# Mutating a nanobody against an Actinoplanes DUF1508 domain-containing protein

Target, a DUF1508 domain-containing protein from Actinoplanes (possibly one domain of it): MSAARFRVLQLQPGRVYWRLLAINNRDLGRAATAFPDVRSCRAAVVWLQEHAAQLSVLTVRTGPTSWGWRIVADGPAVAVASRQYQRRIQAEQAAAIVLALIPGAEPLADDGVLAI

Starting nanobody, numbered sequentially along the chain: QVQLQESGGGLVQAGGSLRLSCAASGRPVSDLDMGWYRQAPGKEREFVATIFSFGTPVYADSVKGRFTISRDNAKNTVYLQMNSLKPEDTAVYYCAAFPSRRRGEYSPSRGNRYWGQGTQVTVSS

Modelled complex:
């Protein structure tokens, strides 16, 4: 299976997110918080890749028939679902896939912001 | 091998402010993921805020917009500025440190956590 890849999403100056994309460009998940610049966002991705084995999953209800997920580092959330799921088990399975992909995913490039 | 000393707790009226400090020794705070946790009587300890080694803060939903975590690497100290305090914020506040994994070094969360002794924050109505 080809590795997923981290890519920058910046919709406003000073609010940078990473997102994790599957090989087919499906948006699998994203940063739980904004970063002030690409450098800090890249550092967060490095941290995430180095600590993936120490992270855990929480499923969260996002509506009457919808679920999301969070990946947490002993309290703080570091990643969140990019989409909603109809069943809790689907959100749980999606988060497990993301967690498994993180260590081997292509990191953010050193050269700054990539095109959306 | 990391020692943590909290200070700055006390009694304050609702709507007031307090600033907690956590002085660390043994390792630079820039090498640690550092955070604040709190425990009210009869409740489990809950997450409040973390500042990761890479400098990014993350907050519990219940404190976002009211609390700010910050770090002073020169003083090896982490701060929690608590504004717009509510009676529900009454708790013992603990500073915690987790060594960040760097250069291939593995640091499991269990067994390598360091905790301070806590500081009481009481918010009166």
């Amino acid at each position: 299976m080809s590795a997923a890849r981290f890519r920058v999403l910046q919709l406003q100056p000073g609010r940078v997110y990473w997102r994790l994309l599957a090989i087919n460009n499906r948006d699998l998940g994203r940063a739980a918080t904004a970063f002030p610049d690409v450098r800090s966002c890249r550092a967060a991705v490095v941290w995430l890749q180095e600590h993936a084995a120490q992270l855990s999953v929480l499923t969260v209800r996002t509506g009457p028939t919808s679920w999301g997920w969070r990946i947490v580092a002993d309290g703080p959330a570091v990643a969140v679902a990019s989409r909603q799921y109809q069943r809790r088990i689907q959100a749980e399975q999606a988060a497990a896939i993301v967690l498994a992909l993180i260590p081997g995913a292509e990191p953010l490039a050193d050269d700054g912001v990539l095109a959306i | 091998q990391v020692q943590l000393q909290e200070s700055g707790g006390g009694l304050v009226q609702a709507g007031g402010s307090l600033r907690l400090s956590c002085a660390a020794s043994g390792r630079p705070v820039s090498d640690l993921d550092m955070g604040w946790y709190r425990q009210a009587p009869g409740k489990e300890r809950e997450f409040v805020a973390t500042i990761f080694s890479f400098g990014t803060p993350v907050y519990a939903d219940s404190v976002k917009g009211r609390f700010t975590i910050s770090r002073d690497n020169a003083k090896n100290t982490v701060y929690l500025q608590m504004n717009s305090l509510k009676p529900e914020d009454t708790a013992v506040y603990y500073c915690a440190a987790f060594p960040s994994r760097r250069r291939g070094e593995y640091s499991p969360s269990r067994g390598n956590r360091y905790w301070g002794q806590g500081t009481q924050v009481t918010v009166s109505s």

All structures here were computed rather than measured, so every effect on binding should be read as a prediction.

Design 1. With F98->L + S100->A + N112->R, predicted binding came out far weaker than for the starting nanobody, the first baseline. In the binder's CDR3, F98 had rested against target D74, S100 had grazed target W47 and H51, and N112 had no steady partner. The variant could not be placed reliably on the target, and these few original contacts did not explain so large a loss.

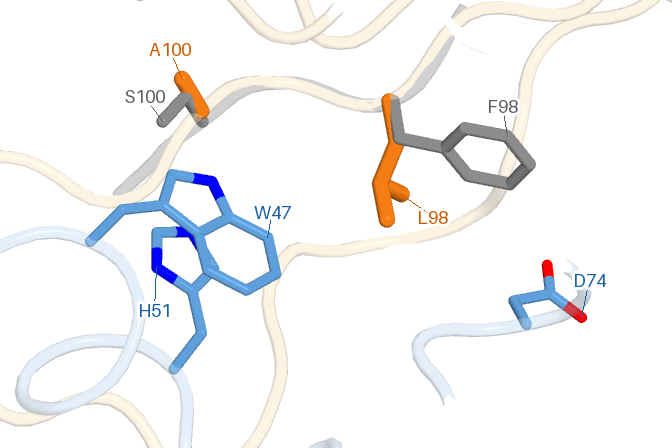
Binder F98->L + S100->A laid onto the baseline pose, with old side chains gray, new ones orange, and target W47, H51 and D74 blue. Dashes in these pictures mark polar contacts in a single prediction; the text counts only contacts that most of the models share.

Design 2. The V58->I + F98->L + R113->S variant was predicted to engage the target far less strongly than the baseline did. Binder V58 in CDR2 had packed against target P76, while F98 and R113 in CDR3 had both met target D74, the arginine through a salt bridge. No dependable pose emerged. Serine cannot supply that positive charge, a plausible but unisolated cause of the loss.

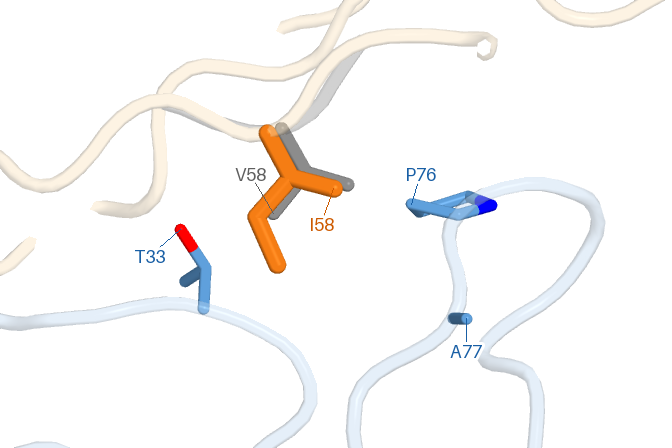
Binder V58->I with target T33, P76 and A77.

Design 3. The F54->L + Y106->F + R113->Q variant probably bound far less strongly, going by the prediction, and its placement was uncertain. Binder F54 in CDR2 had covered A43, A44 and W47 on a target helix, and binder Y106 in CDR3 had touched target Q54. Losing both an aromatic ring on the helix and the charge opposite target D74 may have weakened two parts of the interface at once.

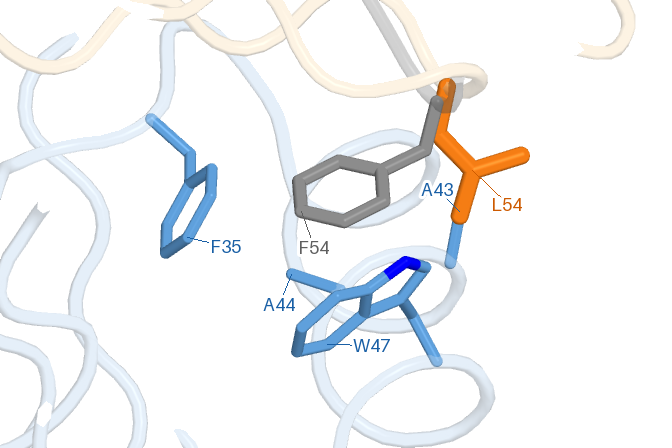
Binder F54->L overlaid on the baseline pose, with target F35, A43, A44 and W47.

Design 4. The predicted binding change for F52->Q + F54->W + Y106->D was a large decrease. Binder F52 in CDR2 had sat among target W47, A73, P76 and V78, a nonpolar patch that glutamine would probably suit poorly. Tryptophan also added bulk against the target helix, and aspartate put a charge where a ring had met target Q54. Without a trustworthy pose, the new contacts remained unknown.

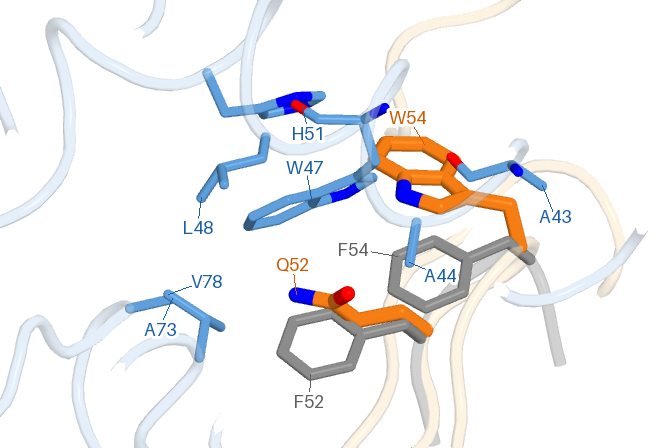
Binder F52->Q + F54->W on the baseline pose, with target A43, A44, W47, A73 and V78 among the residues drawn.

Design 5. The binder carried D33->Y + F52->T + R101->Y; predicted affinity fell sharply relative to the baseline. Binder D33 in CDR1 had hydrogen-bonded to and packed against target W47, and binder R101 in CDR3 had made hydrogen bonds with target E50 and H51. The model settled on no clear arrangement. Tyrosine at 33 may have crowded target W47, while threonine at 52 offered less surface to the nonpolar patch.

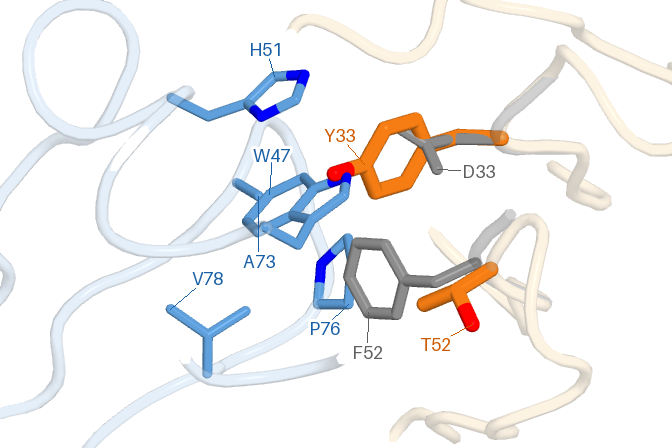
Binder D33->Y + F52->T on the baseline pose, near target W47, H51, A73, P76 and V78.

Design 6. With F54->M + P57->L + R101->H, computed binding came out far weaker than for the baseline. Binder P57 in CDR2 had only brushed target T33, whereas binder F54 and R101 had both lain along the target helix. No reliable pose was found. Flexible methionine and shorter histidine may have failed to reproduce those helix contacts, though neither was tested alone.

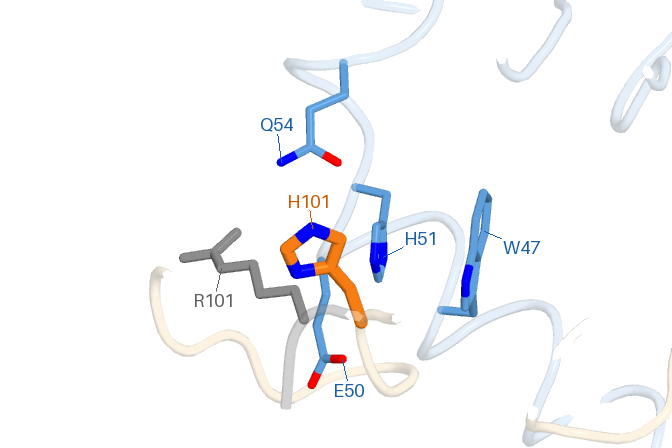
Binder R101->H overlaid on the baseline pose, with target W47, E50, H51 and Q54.

Design 7. The F52->W + P108->Q + R113->S variant engaged the target far less strongly than the baseline in the model, with no convincing placement. Binder P108 in CDR3 had made only glancing contact with target Q54. The likelier causes were the loss of the salt bridge to target D74 and a larger ring at binder position 52, which may not have fitted between target W47 and P76.

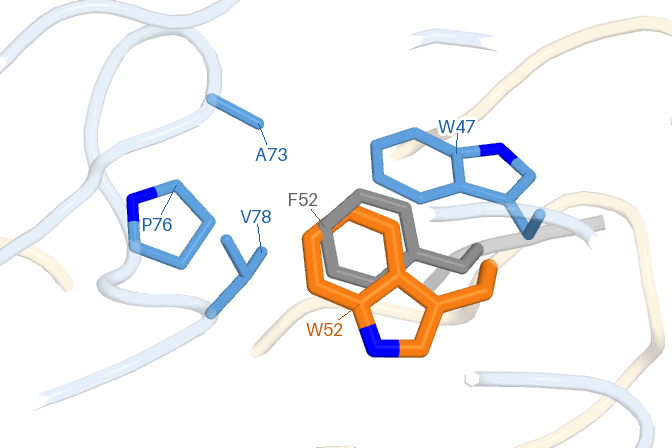
Binder F52->W with target W47, A73, P76 and V78.

Design 8. The D33->T + S100->A + N112->R variant was predicted to bind more strongly, and it became the baseline. Binder T33 kept the hydrogen bond and packing with target W47, A100 grazed target H51, and R112 found no steady partner. Elsewhere, binder R113 gained packing against target D74, while binder F52 lost target A73 and binder D61 lost its salt bridge to target R70. Neutral threonine may be cheaper to bury beside tryptophan than aspartate is, but its share of the gain was not isolated.

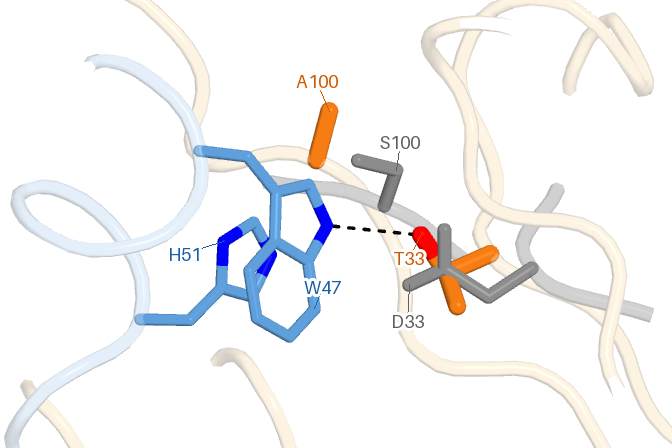
Binder D33->T + S100->A with target W47 and H51.

Design 9. The computed binding change for P99->V + P108->S + G111->S, all in CDR3, was a decrease. Binder V99 lacked the backbone hydrogen bond that P99 had made to target H51, and S108 lost a light touch on target A53 and Q54. Binder S111 gained packing and a backbone hydrogen bond with target Q54. That apparently did not offset the losses, or perhaps the added flexibility of a loop stripped of two prolines.

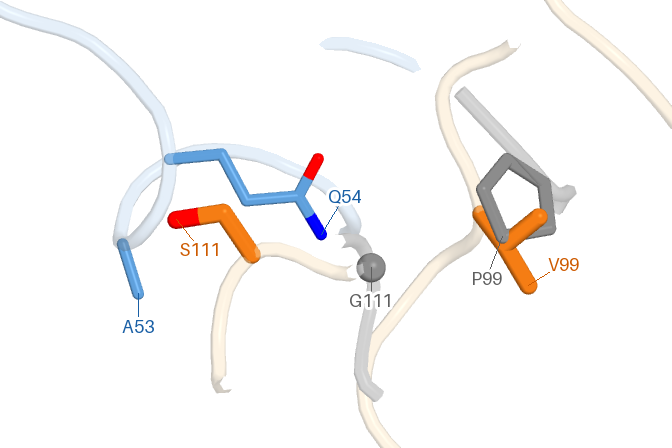
Binder P99->V + G111->S with target A53 and Q54.

Design 10. The binder carried T50->E + F52->Y + V58->Y; modelled affinity dropped far below the baseline's. All three original CDR2 side chains had packed around target P76, and the variant had no dependable pose. A charge, an extra hydroxyl and a much larger side chain were probably more than this close, mostly nonpolar contact could accommodate together.

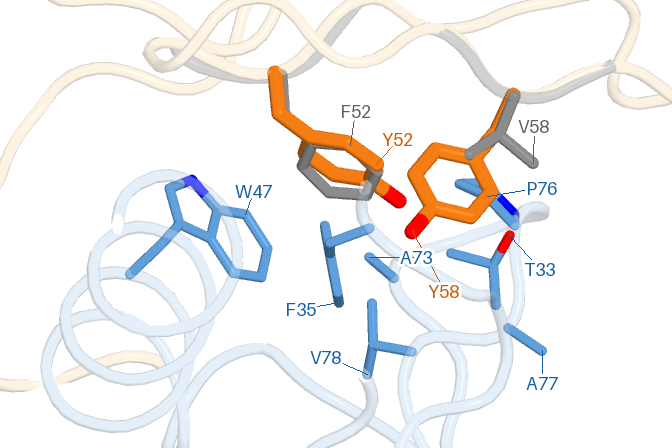
Binder F52->Y + V58->Y on the baseline pose, with target residues including F35, W47, P76 and V78.

Design 11. With F52->E + A100->T + R112->S, predicted binding came out far weaker than for the baseline, and the complex was poorly defined. Binder A100 and R112 had contributed little direct contact, whereas F52 had lain against target W47, P76 and V78. Burying a carboxylate in that patch seemed the likeliest penalty, although indirect effects from CDR3 could not be excluded.

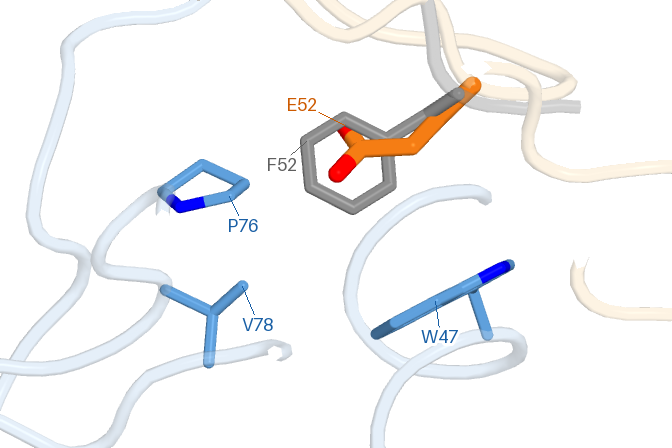
Binder F52->E overlaid on the baseline pose, with target W47, P76 and V78.

Design 12. The P99->L + R103->G + P108->G variant was computed to engage the target far less strongly than the baseline did. Binder P99 had offered a backbone hydrogen bond to target H51, P108 had skimmed target A53 and Q54, and R103 had no lasting contact. No credible pose remained. Removing two prolines while adding two glycines may have loosened CDR3, something the contacts alone could not show.

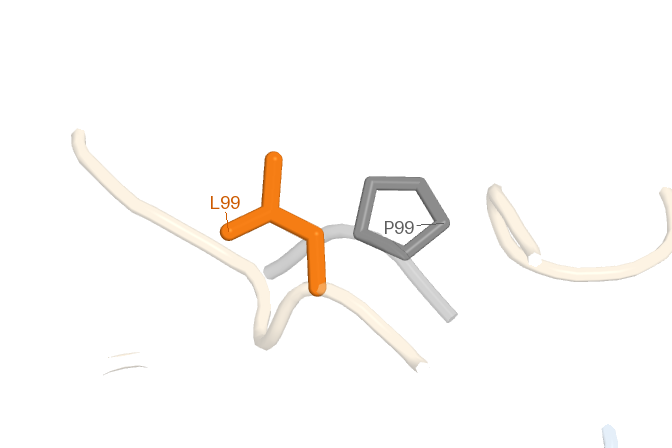
Binder P99->L, with no target residue close enough to be drawn.

Design 13. The F52->V + P108->V + G111->Y variant probably bound far less strongly, according to the model, which could not place it with confidence. Valine at binder position 52 kept the nonpolar character but presumably lacked the reach to span target W47, P76 and V78. Binder P108 and G111 had both just reached target Q54, and a tyrosine replacing the glycine may have crowded that spot.

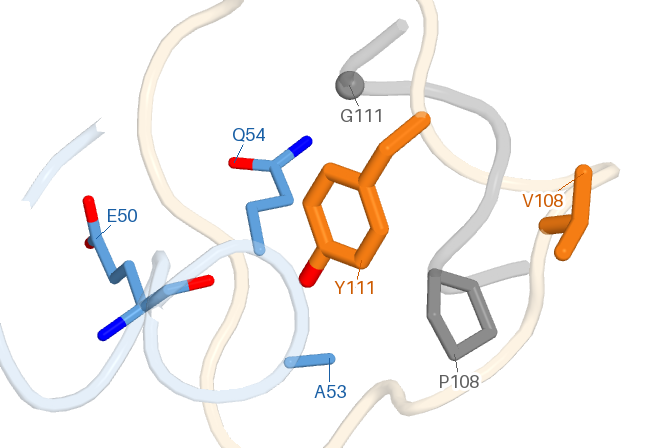
Binder P108->V + G111->Y on the baseline pose, near target E50, A53 and Q54.

Design 14. The predicted binding change for F52->Y + F54->I + R101->F was a large decrease, with no reliable pose. In this baseline binder R101 only brushed target E50, so suspicion fell more on the two CDR2 phenylalanines, which had both contacted target W47. Adding a hydroxyl to one and replacing the other with a branched side chain may have spoiled their fit.

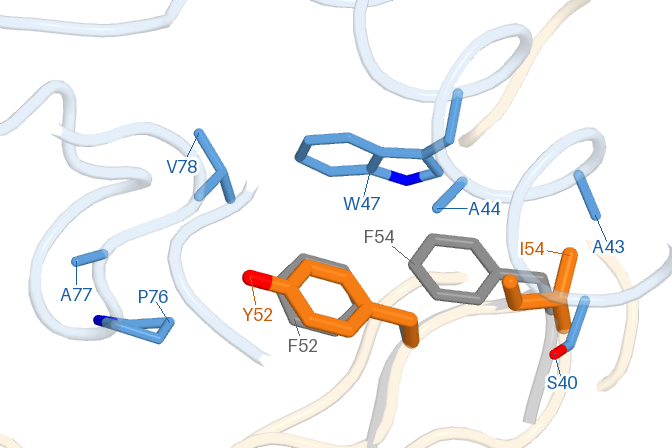
Binder F52->Y + F54->I on the baseline pose, with target residues including A43, A44, W47, P76 and V78.

Design 15. The binder carried P57->I + F98->L + P99->V; predicted affinity increased, and this became the baseline. Binder F98 had been packing against target W47 and A73, whereas L98 lay along target W47, H51 and Q54. Binder V99 gave up the backbone hydrogen bond to target H51 for light contact with H51 and Q54, and position 57 had no steady partner before or after. Leucine may have fitted the helical face better. However, F98->L and P99->V had each appeared in designs predicted to be weaker, so their value probably depended on the surrounding sequence.

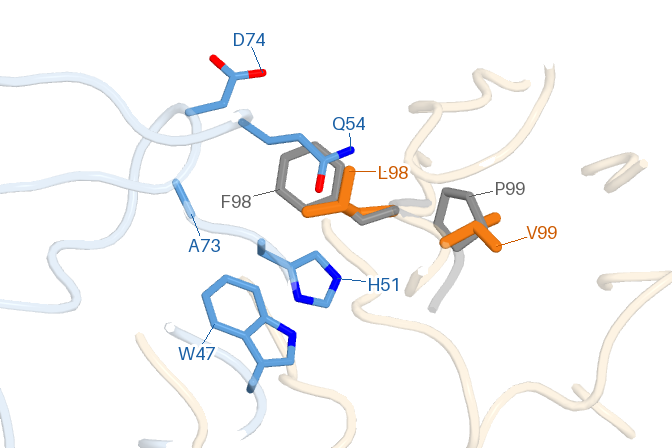
Binder F98->L + P99->V with target W47, H51, Q54, A73 and D74.

Design 16. With R103->G + S107->G + G111->S, modelled binding came out stronger than for the baseline, and all three mutations were carried forward. Binder S111 retained the backbone hydrogen bond that G111 now made to target Q54, and added a hydrogen bond and packing with target H51. Binder A100 also gained packing against target E50, while positions 103 and 107 stayed without steady contacts. The serine hydroxyl offered a plausible explanation, though it had not engaged H51 in design 9, and the new glycines may have helped the loop adjust.

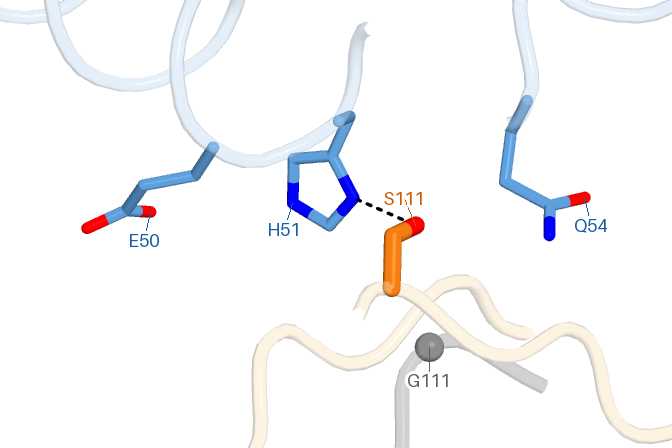
Binder G111->S with target E50, H51 and Q54.

Design 17. The T33->R + S53->K + S111->G variant was predicted to engage the target far less strongly than the baseline did, and its position was unresolved. Binder T33 had hydrogen-bonded to target W47, which binder S53 in CDR2 had also grazed. Two long, positively charged side chains probably suited that site poorly, and glycine at 111 removed the side chain that had met target H51.

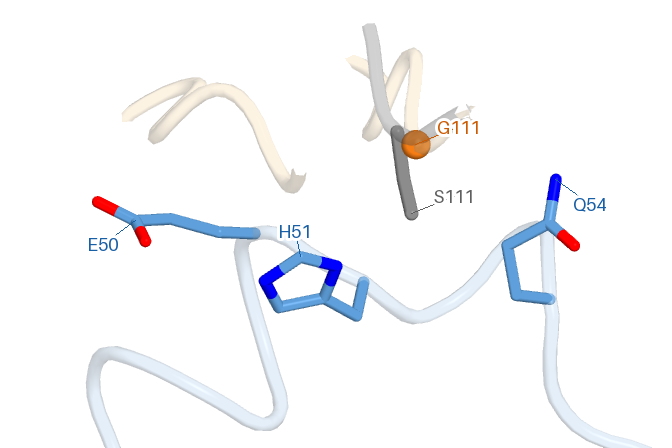
Binder S111->G overlaid on the baseline pose, with target E50, H51 and Q54.

The best overall was design 16, which had a confidently modelled interface and was predicted to bind far more strongly than the start. It accumulated D33->T + P57->I + F98->L + P99->V + S100->A + R103->G + S107->G + G111->S + N112->R.

Final sequence: QVQLQESGGGLVQAGGSLRLSCAASGRPVSDLTMGWYRQAPGKEREFVATIFSFGTIVYADSVKGRFTISRDNAKNTVYLQMNSLKPEDTAVYYCAALVARRGGEYGPSRSRRYWGQGTQVTVSS

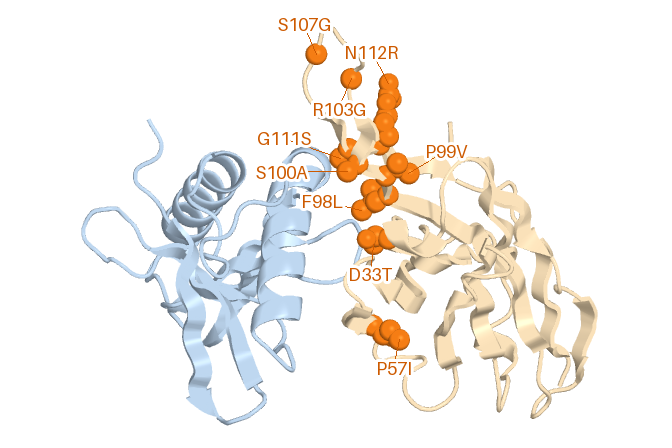
The whole final complex, with the target pale blue, the binder pale orange, and side chains that differ from the start as orange spheres.

The predictions favored a binder that covered target W47 and the loop around target P76 with largely nonpolar side chains. Binder F52 spanned target W47, P76 and V78, and binder F54 covered target F35, A43, A44 and W47. Binder F47, T50 and V58 completed the packing around P76, while a small, neutral threonine at binder position 33 hydrogen-bonded to W47.

On the more polar side of the site, the predictions favored arginine at binder position 113, which formed a salt bridge with target D74 and a hydrogen bond with target Q54. Binder Y37 held the backbone of D74. Target E50, H51 and Q54 were served by compact CDR3 side chains: leucine at 98 and alanine at 100 for packing, and serine at 111 for hydrogen bonding.

The predictions disfavored every design that replaced binder F52, F54, R101 or R113, or put a large residue at 33, although R101 was not among the final contacts. These mutations always came with others, so the individual lessons remained inferences. Context also mattered: all three mutations of design 1, a large predicted loss on the starting nanobody, were present in the best design.